A tyrosine on one strand of Multimerin-2 from Mizuhopecten yessoensis meets all three CDR loops of the starting nanobody. All structures and binding outcomes here are computed by a model, and none is measured experimentally.

Target sequence: MNNGHDYHPSTGEFTCDVAGMYLFTLSANVSPGHEMLFCMKYNGHHWRYMAASGSGSHHQTASVSALYRMKHGDIMTVELTRNTDNTMATTTFEGVLLY

Starting nanobody: DVQLVESGGGLVQAGGSLRVSCAASGRTSLIAVMGWFRQAPGKEREFVAAILWPSGNTYYADSVKGRFTISRDSAKNTVYLQMNSLKPEDTAVYYCAAAFNFDTDYPGEPGQYSYWGQGTQVTVSS

This is the structural model for those sequences.
Amino acid sequence: MNNGHDYHPSTGEFTCDVAGMYLFTLSANVSPGHEMLFCMKYNGHHWRYMAASGSGSHHQTASVSALYRMKHGDIMTVELTRNTDNTMATTTFEGVLLY
Amino acid sequence: DVQLVESGGGLVQAGGSLRVSCAASGRTSLIAVMGWFRQAPGKEREFVAAILWPSGNTYYADSVKGRFTISRDSAKNTVYLQMNSLKPEDTAVYYCAAAFNFDTDYPGEPGQYSYWGQGTQVTVSS
């Protein structure tokens, strides 16, 4: 589980060892008043976008889970693709082999 | 919480060109994709083109490849569809669409687009 304060582009990497179908889950808890756009990237290819925002005076959590077939050596990464403000989010990124 | 307004539709002769525009307002910072769909009378709404907002990557339906170009002006939160070599079969209401959450493997799936404009009529006469 990632309990970090800021998301860094280089820290959200998943490298596939055993080929198969993986369930990827991305969650972000976003500070009030902030809006962020995340993307899961398969070998650098922009695959799945998730918008996340903190509303009013509250932190809010957004999450997405999606399946992707991975080969040995494939890399899944998470990128914060939009929002030029100093962002405040706690992110969690996991990949789990299903078969 | 996103409003989309299309403009630029009209009547044009076959072989001609027309450019339609769609301006986004509201919570535009979360837009992952904007695109165009069209609907001719009595037909289902059909994907035309889409552009990923952060990267600028584009997607086109086979029926318009080589004739239509989608582009964006990020400063104006506006997407454009340049339509060249128009055919009578291109006659339709053209709808702008946008999404916050988006799977790029299915760019033409209308269920992914949460926000839609009112449409602009494009009529191509022979």

Numbering is sequential along each chain and follows no antibody scheme. Every mutation is in the binder, and each candidate is compared with the reference, the best design so far.

## Candidate 1: I31V

I31V shortens CDR1 Ile31, which makes a backbone hydrogen bond with target Arg82. Predicted binding is flat against the reference. Val31 only grazes target Leu37, suggesting that the missing methyl group matters little.

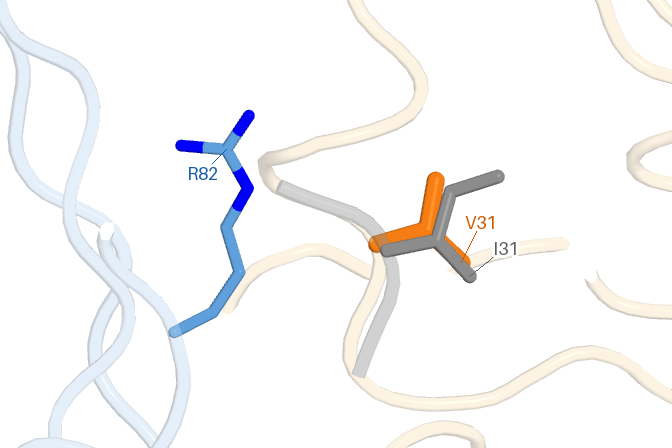
I31V beside target Arg82, with the old side chain gray, the new one orange and the target blue. In every panel, a dashed line is a polar contact in that particular model; only those that persist from model to model count as bonds in the text.

## Candidate 2: R27K/N101A

Binder Arg27 forms a salt bridge with target Glu35 and a hydrogen bond to Ser53, while binder Asn101 bonds to the target's Ala51 backbone. The R27K/N101A variant is predicted to lose much of its affinity. The model cannot place it reliably. Lysine offers fewer hydrogen-bond donors than arginine and alanine's side chain none, so either change could be responsible.

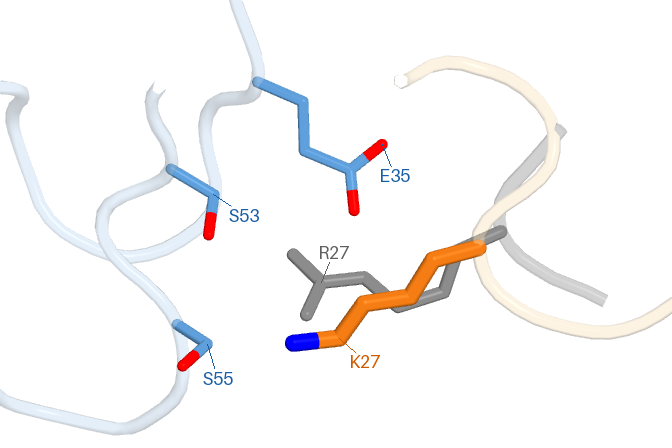
R27K with target Glu35, Ser53 and Ser55.

## Candidate 3: D103E

CDR3 Asp103 hydrogen-bonds to target Trp47 and forms a salt bridge with Arg48. D103E appears to have no effect on modelled binding. Glu103 keeps the hydrogen bond and lies against both residues without the salt bridge, so that charge pair may be dispensable.

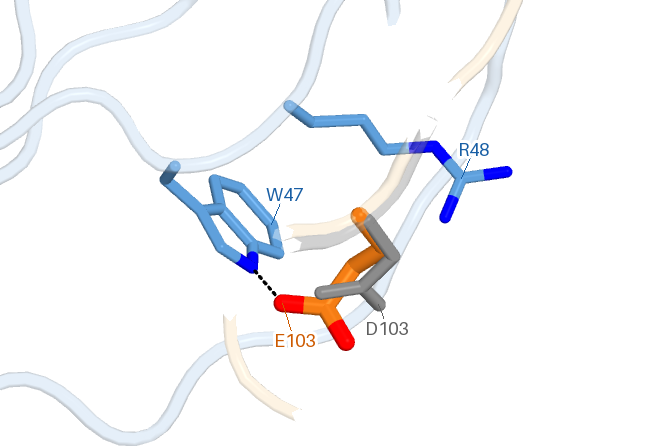
D103E with target Trp47 and Arg48.

## Candidate 4: N101S

N101S replaces the CDR3 amide that bonds to the backbone of target Ala51. Binding drops, according to the model, and the pose becomes uncertain. Serine, like alanine, is probably too short to make this bond.

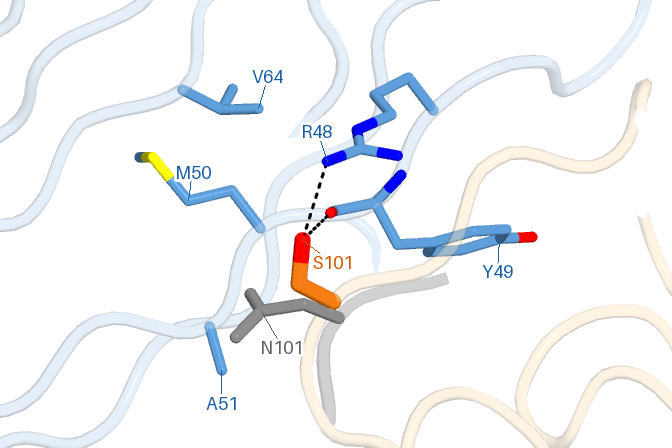
N101S with target Arg48, Tyr49, Met50 and Ala51.

## Candidate 5: T104D

CDR3 Thr104 hydrogen-bonds to the backbone of target His46 and Trp47, pairs its main chain with Trp47, and rests against Trp47 and Tyr49. Given T104D, the model expects greatly diminished binding. No dependable pose emerges. A carboxylate is probably ill-suited to a position enclosed by backbone and aromatic rings.

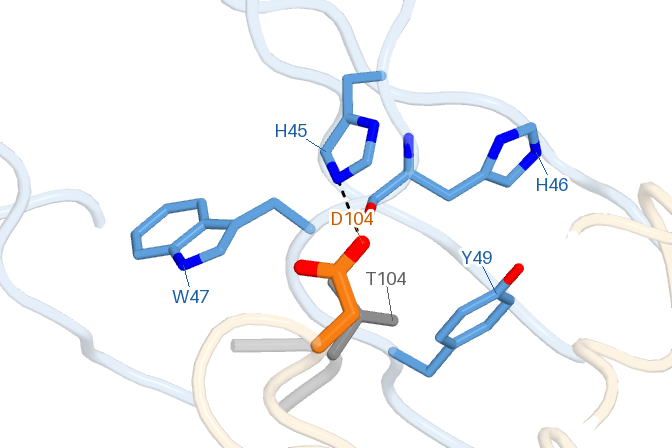
T104D with target His46, Trp47 and Tyr49.

## Candidate 6: S29A/A32M

In CDR1, Ser29 hydrogen-bonds to target Glu35 and, through the backbone, to Arg82, while Ala32 sits against target Leu37 and Tyr49. Once S29A/A32M is made, the predicted interaction is undermined. The binder's placement is unclear. Methionine may crowd a space that suits alanine, but the lost hydroxyl could also contribute.

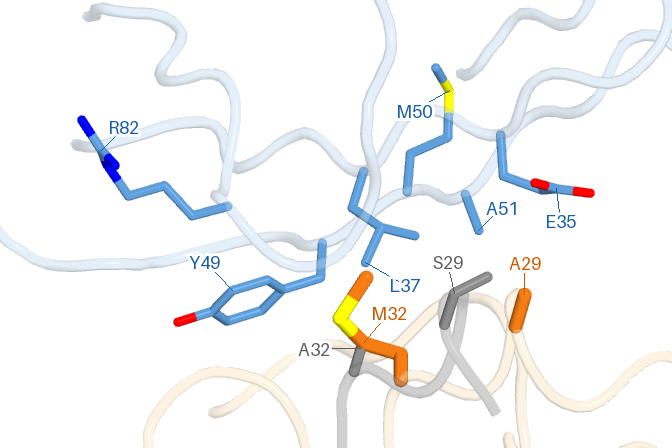
S29A/A32M with target Glu35, Leu37, Tyr49 and Arg82.

## Candidate 7: T104F

T104F puts a ring in place of the threonine lying along target His46, Trp47 and Tyr49. Predicted binding is sharply down, and the model settles on no clear pose. Phenylalanine is probably too bulky to let the two backbones pair.

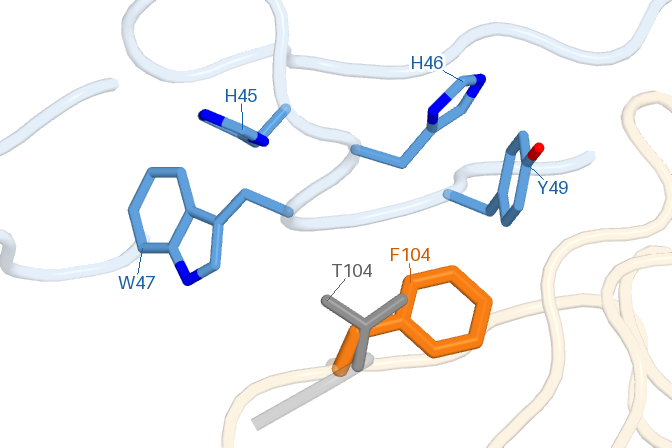
T104F with target His46, Trp47 and Tyr49.

## Candidate 8: L52F

CDR2 Leu52 leans on target Tyr49. The L52F variant is expected to keep the affinity of the reference. Phe52 makes the same contact, so either hydrophobic side chain seems to serve.

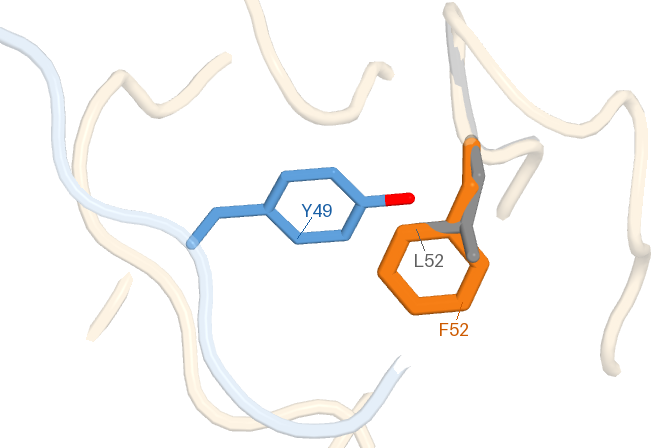
L52F with target Tyr49.

## Candidate 9: T104V

T104V swaps a methyl for the hydroxyl of binder Thr104, which bonds to the target backbone at His46 and Trp47. It appears to leave predicted binding unchanged. Val104 keeps the main-chain bond with Trp47 and nestles against His46, Trp47 and Tyr49. With aspartate and phenylalanine both disfavored, a compact, uncharged, branched shape seems to matter more than the hydroxyl.

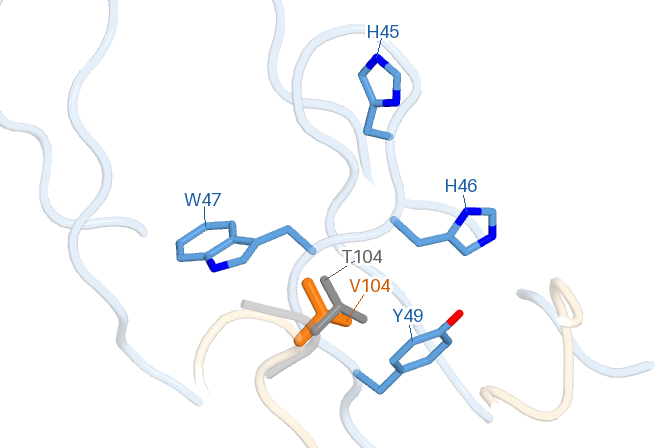
T104V with target His46, Trp47 and Tyr49.

## Candidate 10: S55E/T104P

CDR2 Ser55 only brushes target His46 and Tyr49, whereas binder Thr104 pairs with the Trp47 backbone. With S55E/T104P, modelled binding drops steeply, and no trustworthy pose results. Proline lacks the amide hydrogen used in backbone pairing, and Glu55 could be repelled by target Glu79, but the two effects cannot be separated.

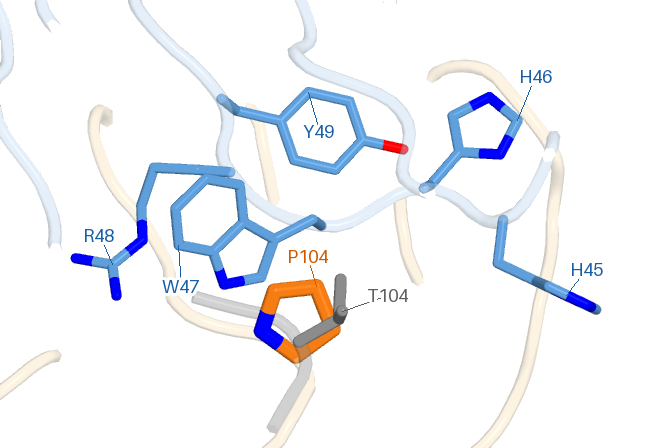
T104P with target His46, Trp47, Arg48 and Tyr49.

## Candidate 11: L30N

CDR1 Leu30 rests on target Glu35 and Ala51. Given L30N, the model expects diminished binding. Asn30 touches both residues and Met36, but the salt bridge from binder Arg27 to Glu35 disappears. Leucine's nonpolar shape may help hold the loop in position for that bridge.

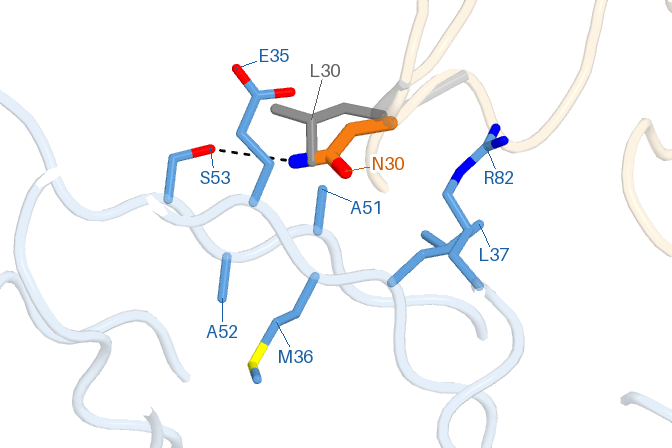
L30N with target Glu35, Met36, Leu37 and Ala51.

## Candidate 12: S55H

S55H enlarges the CDR2 serine that sits at the fringe of target His46 and Tyr49. Once it is made, the predicted interaction is strengthened. His55 hydrogen-bonds to target His46 and Glu79 and presses against His46, Tyr49 and Thr81. The imidazole, able to donate and accept hydrogen bonds, apparently reaches partners that serine cannot. This candidate becomes the reference.

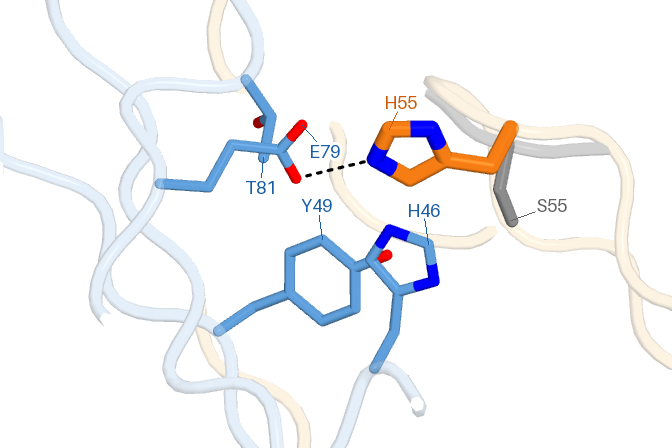
S55H with target His46, Tyr49, Glu79 and Thr81.

## Candidate 13: S29F

S29F removes the CDR1 hydroxyl that bonds to target Glu35. Predicted binding is up on the reference. Phe29 spreads across target Glu35, Arg82, Asn83 and Thr84 and makes a backbone hydrogen bond with Arg82. Binder Leu30 gains contact with target Leu37, while binder Pro54 leaves Tyr49. The surface the ring covers probably outweighs the lost bond, and S29F joins S55H in the reference.

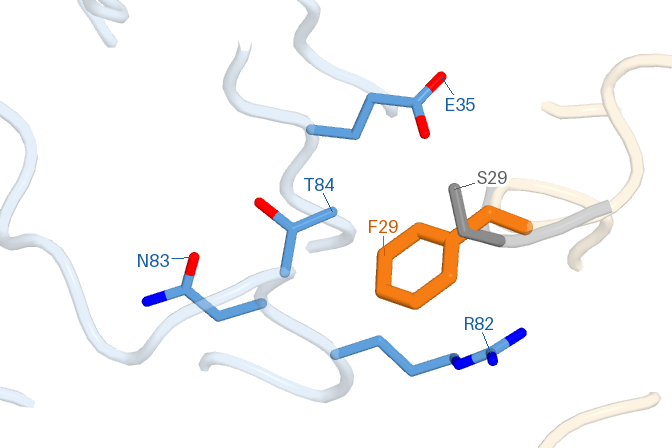
S29F with target Glu35, Arg82, Asn83 and Thr84.

## Candidate 14: I31L

In the current reference, binder Ile31 only skims target Leu37. The I31L variant is predicted to retain the same affinity. Leu31 is equally peripheral, although binder Pro54 and His55 regain contact with target Tyr49 and Thr81, respectively. As with valine, this side chain seems to contribute little, and the reference stands.

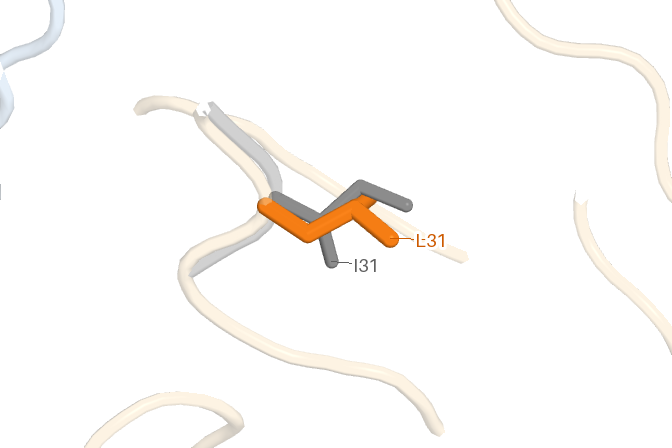
I31L, with no target residue close enough to be drawn.

## Candidate 15: D105N/Q112W

In CDR3, Asp105 lightly touches target Trp47 and Tyr68, and Gln112 has no persistent target contact. D105N/Q112W appears to improve modelled binding. Asn105 stays marginal, while Trp112 lies against target Arg48, which loses its salt bridge with binder Asp103. An indole against arginine could provide a cation–π interaction, though removing the charge at 105 may also help. Both mutations enter the reference.

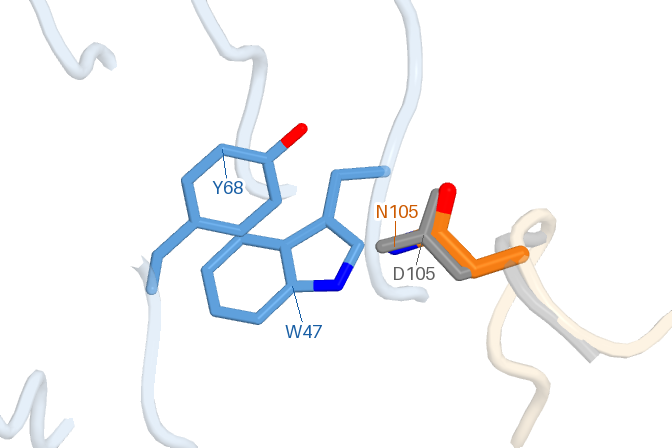
D105N with target Trp47 and Tyr68.

## Candidate 16: L30F

Binder Leu30 now contacts target Glu35, Met36, Leu37 and Ala51. With L30F, binding drops sharply in the model. Phe30 trades Leu37 for Ala52 and Ser53. Binder Arg27 loses its hydrogen bond to Ser53, and binder Phe102 no longer rests on target Tyr49. Like asparagine, the ring seems to fit less well than leucine and to unsettle neighboring contacts.

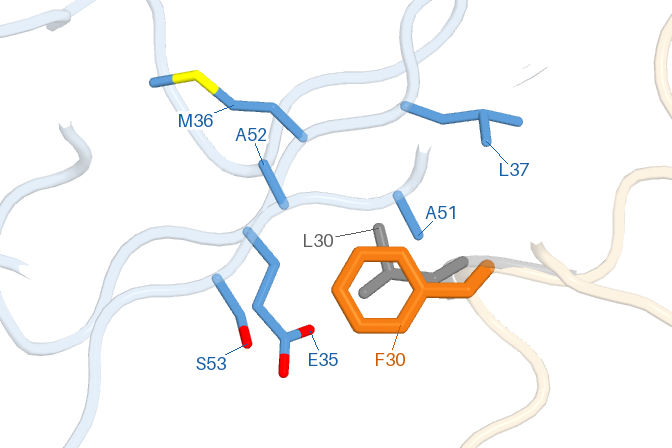
L30F with target Glu35, Met36, Leu37, Ala51, Ala52 and Ser53.

## Candidate 17: T104V/E109G

Binder Thr104 bonds to the backbone of target His46 and Trp47, while CDR3 Glu109 makes no lasting target contact. Given T104V/E109G, the model expects diminished binding. Val104 retains the main-chain bond and touches both residues, and Gly109 stays clear of the target, so the contacts do not explain the loss. Glycine may loosen the loop, since T104V alone is neutral, although that result comes from an earlier reference.

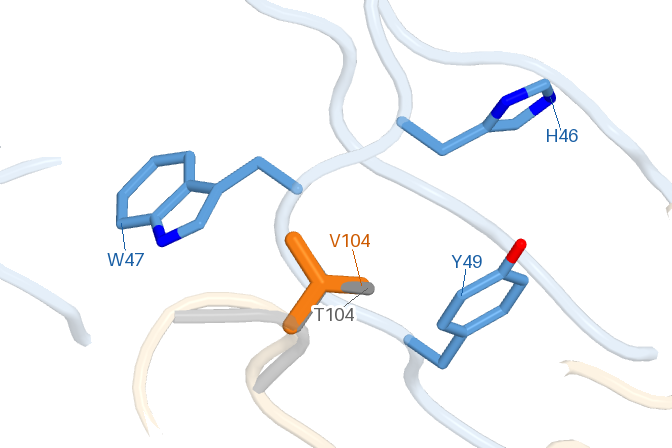
T104V with target His46, Trp47 and Tyr49.

## Final design and site preferences

The best design is candidate 15, which carries S29F/S55H/D105N/Q112W. It is predicted to bind far better than the starting nanobody, and its interface is modelled with confidence.

Final sequence: DVQLVESGGGLVQAGGSLRVSCAASGRTFLIAVMGWFRQAPGKEREFVAAILWPHGNTYYADSVKGRFTISRDSAKNTVYLQMNSLKPEDTAVYYCAAAFNFDTNYPGEPGWYSYWGQGTQVTVSS

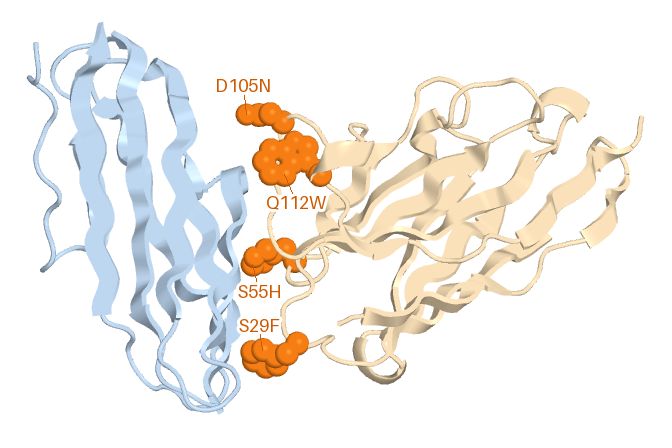
The final complex, with the target pale blue, the binder pale orange and side chains that differ from the start as orange spheres.

The predictions favor a CDR3 that runs along the target strand, with binder Phe102 and Thr104 pairing their backbones with Tyr49 and Trp47, and Asn101 reaching the Ala51 backbone. Position 104 suits threonine or, at least in the starting design, valine. Position 103 accepts either acidic residue, and Trp112 against target Arg48 is favored in combination with Asn105.

In CDR1, the model prefers phenylalanine at 29 over target Arg82 to Thr84, and leucine at 30 beside the salt bridge from binder Arg27 to target Glu35. In CDR2, it favors histidine at 55, bonding to target His46 and Glu79, and accepts leucine or phenylalanine at 52 against Tyr49. Binder position 31 tolerates isoleucine, valine or leucine.

The predictions argue against aspartate or phenylalanine at 104, serine at 101, and asparagine or phenylalanine at 30. R27K/N101A, S29A/A32M, S55E/T104P and T104V/E109G are also disfavored, though only as pairs.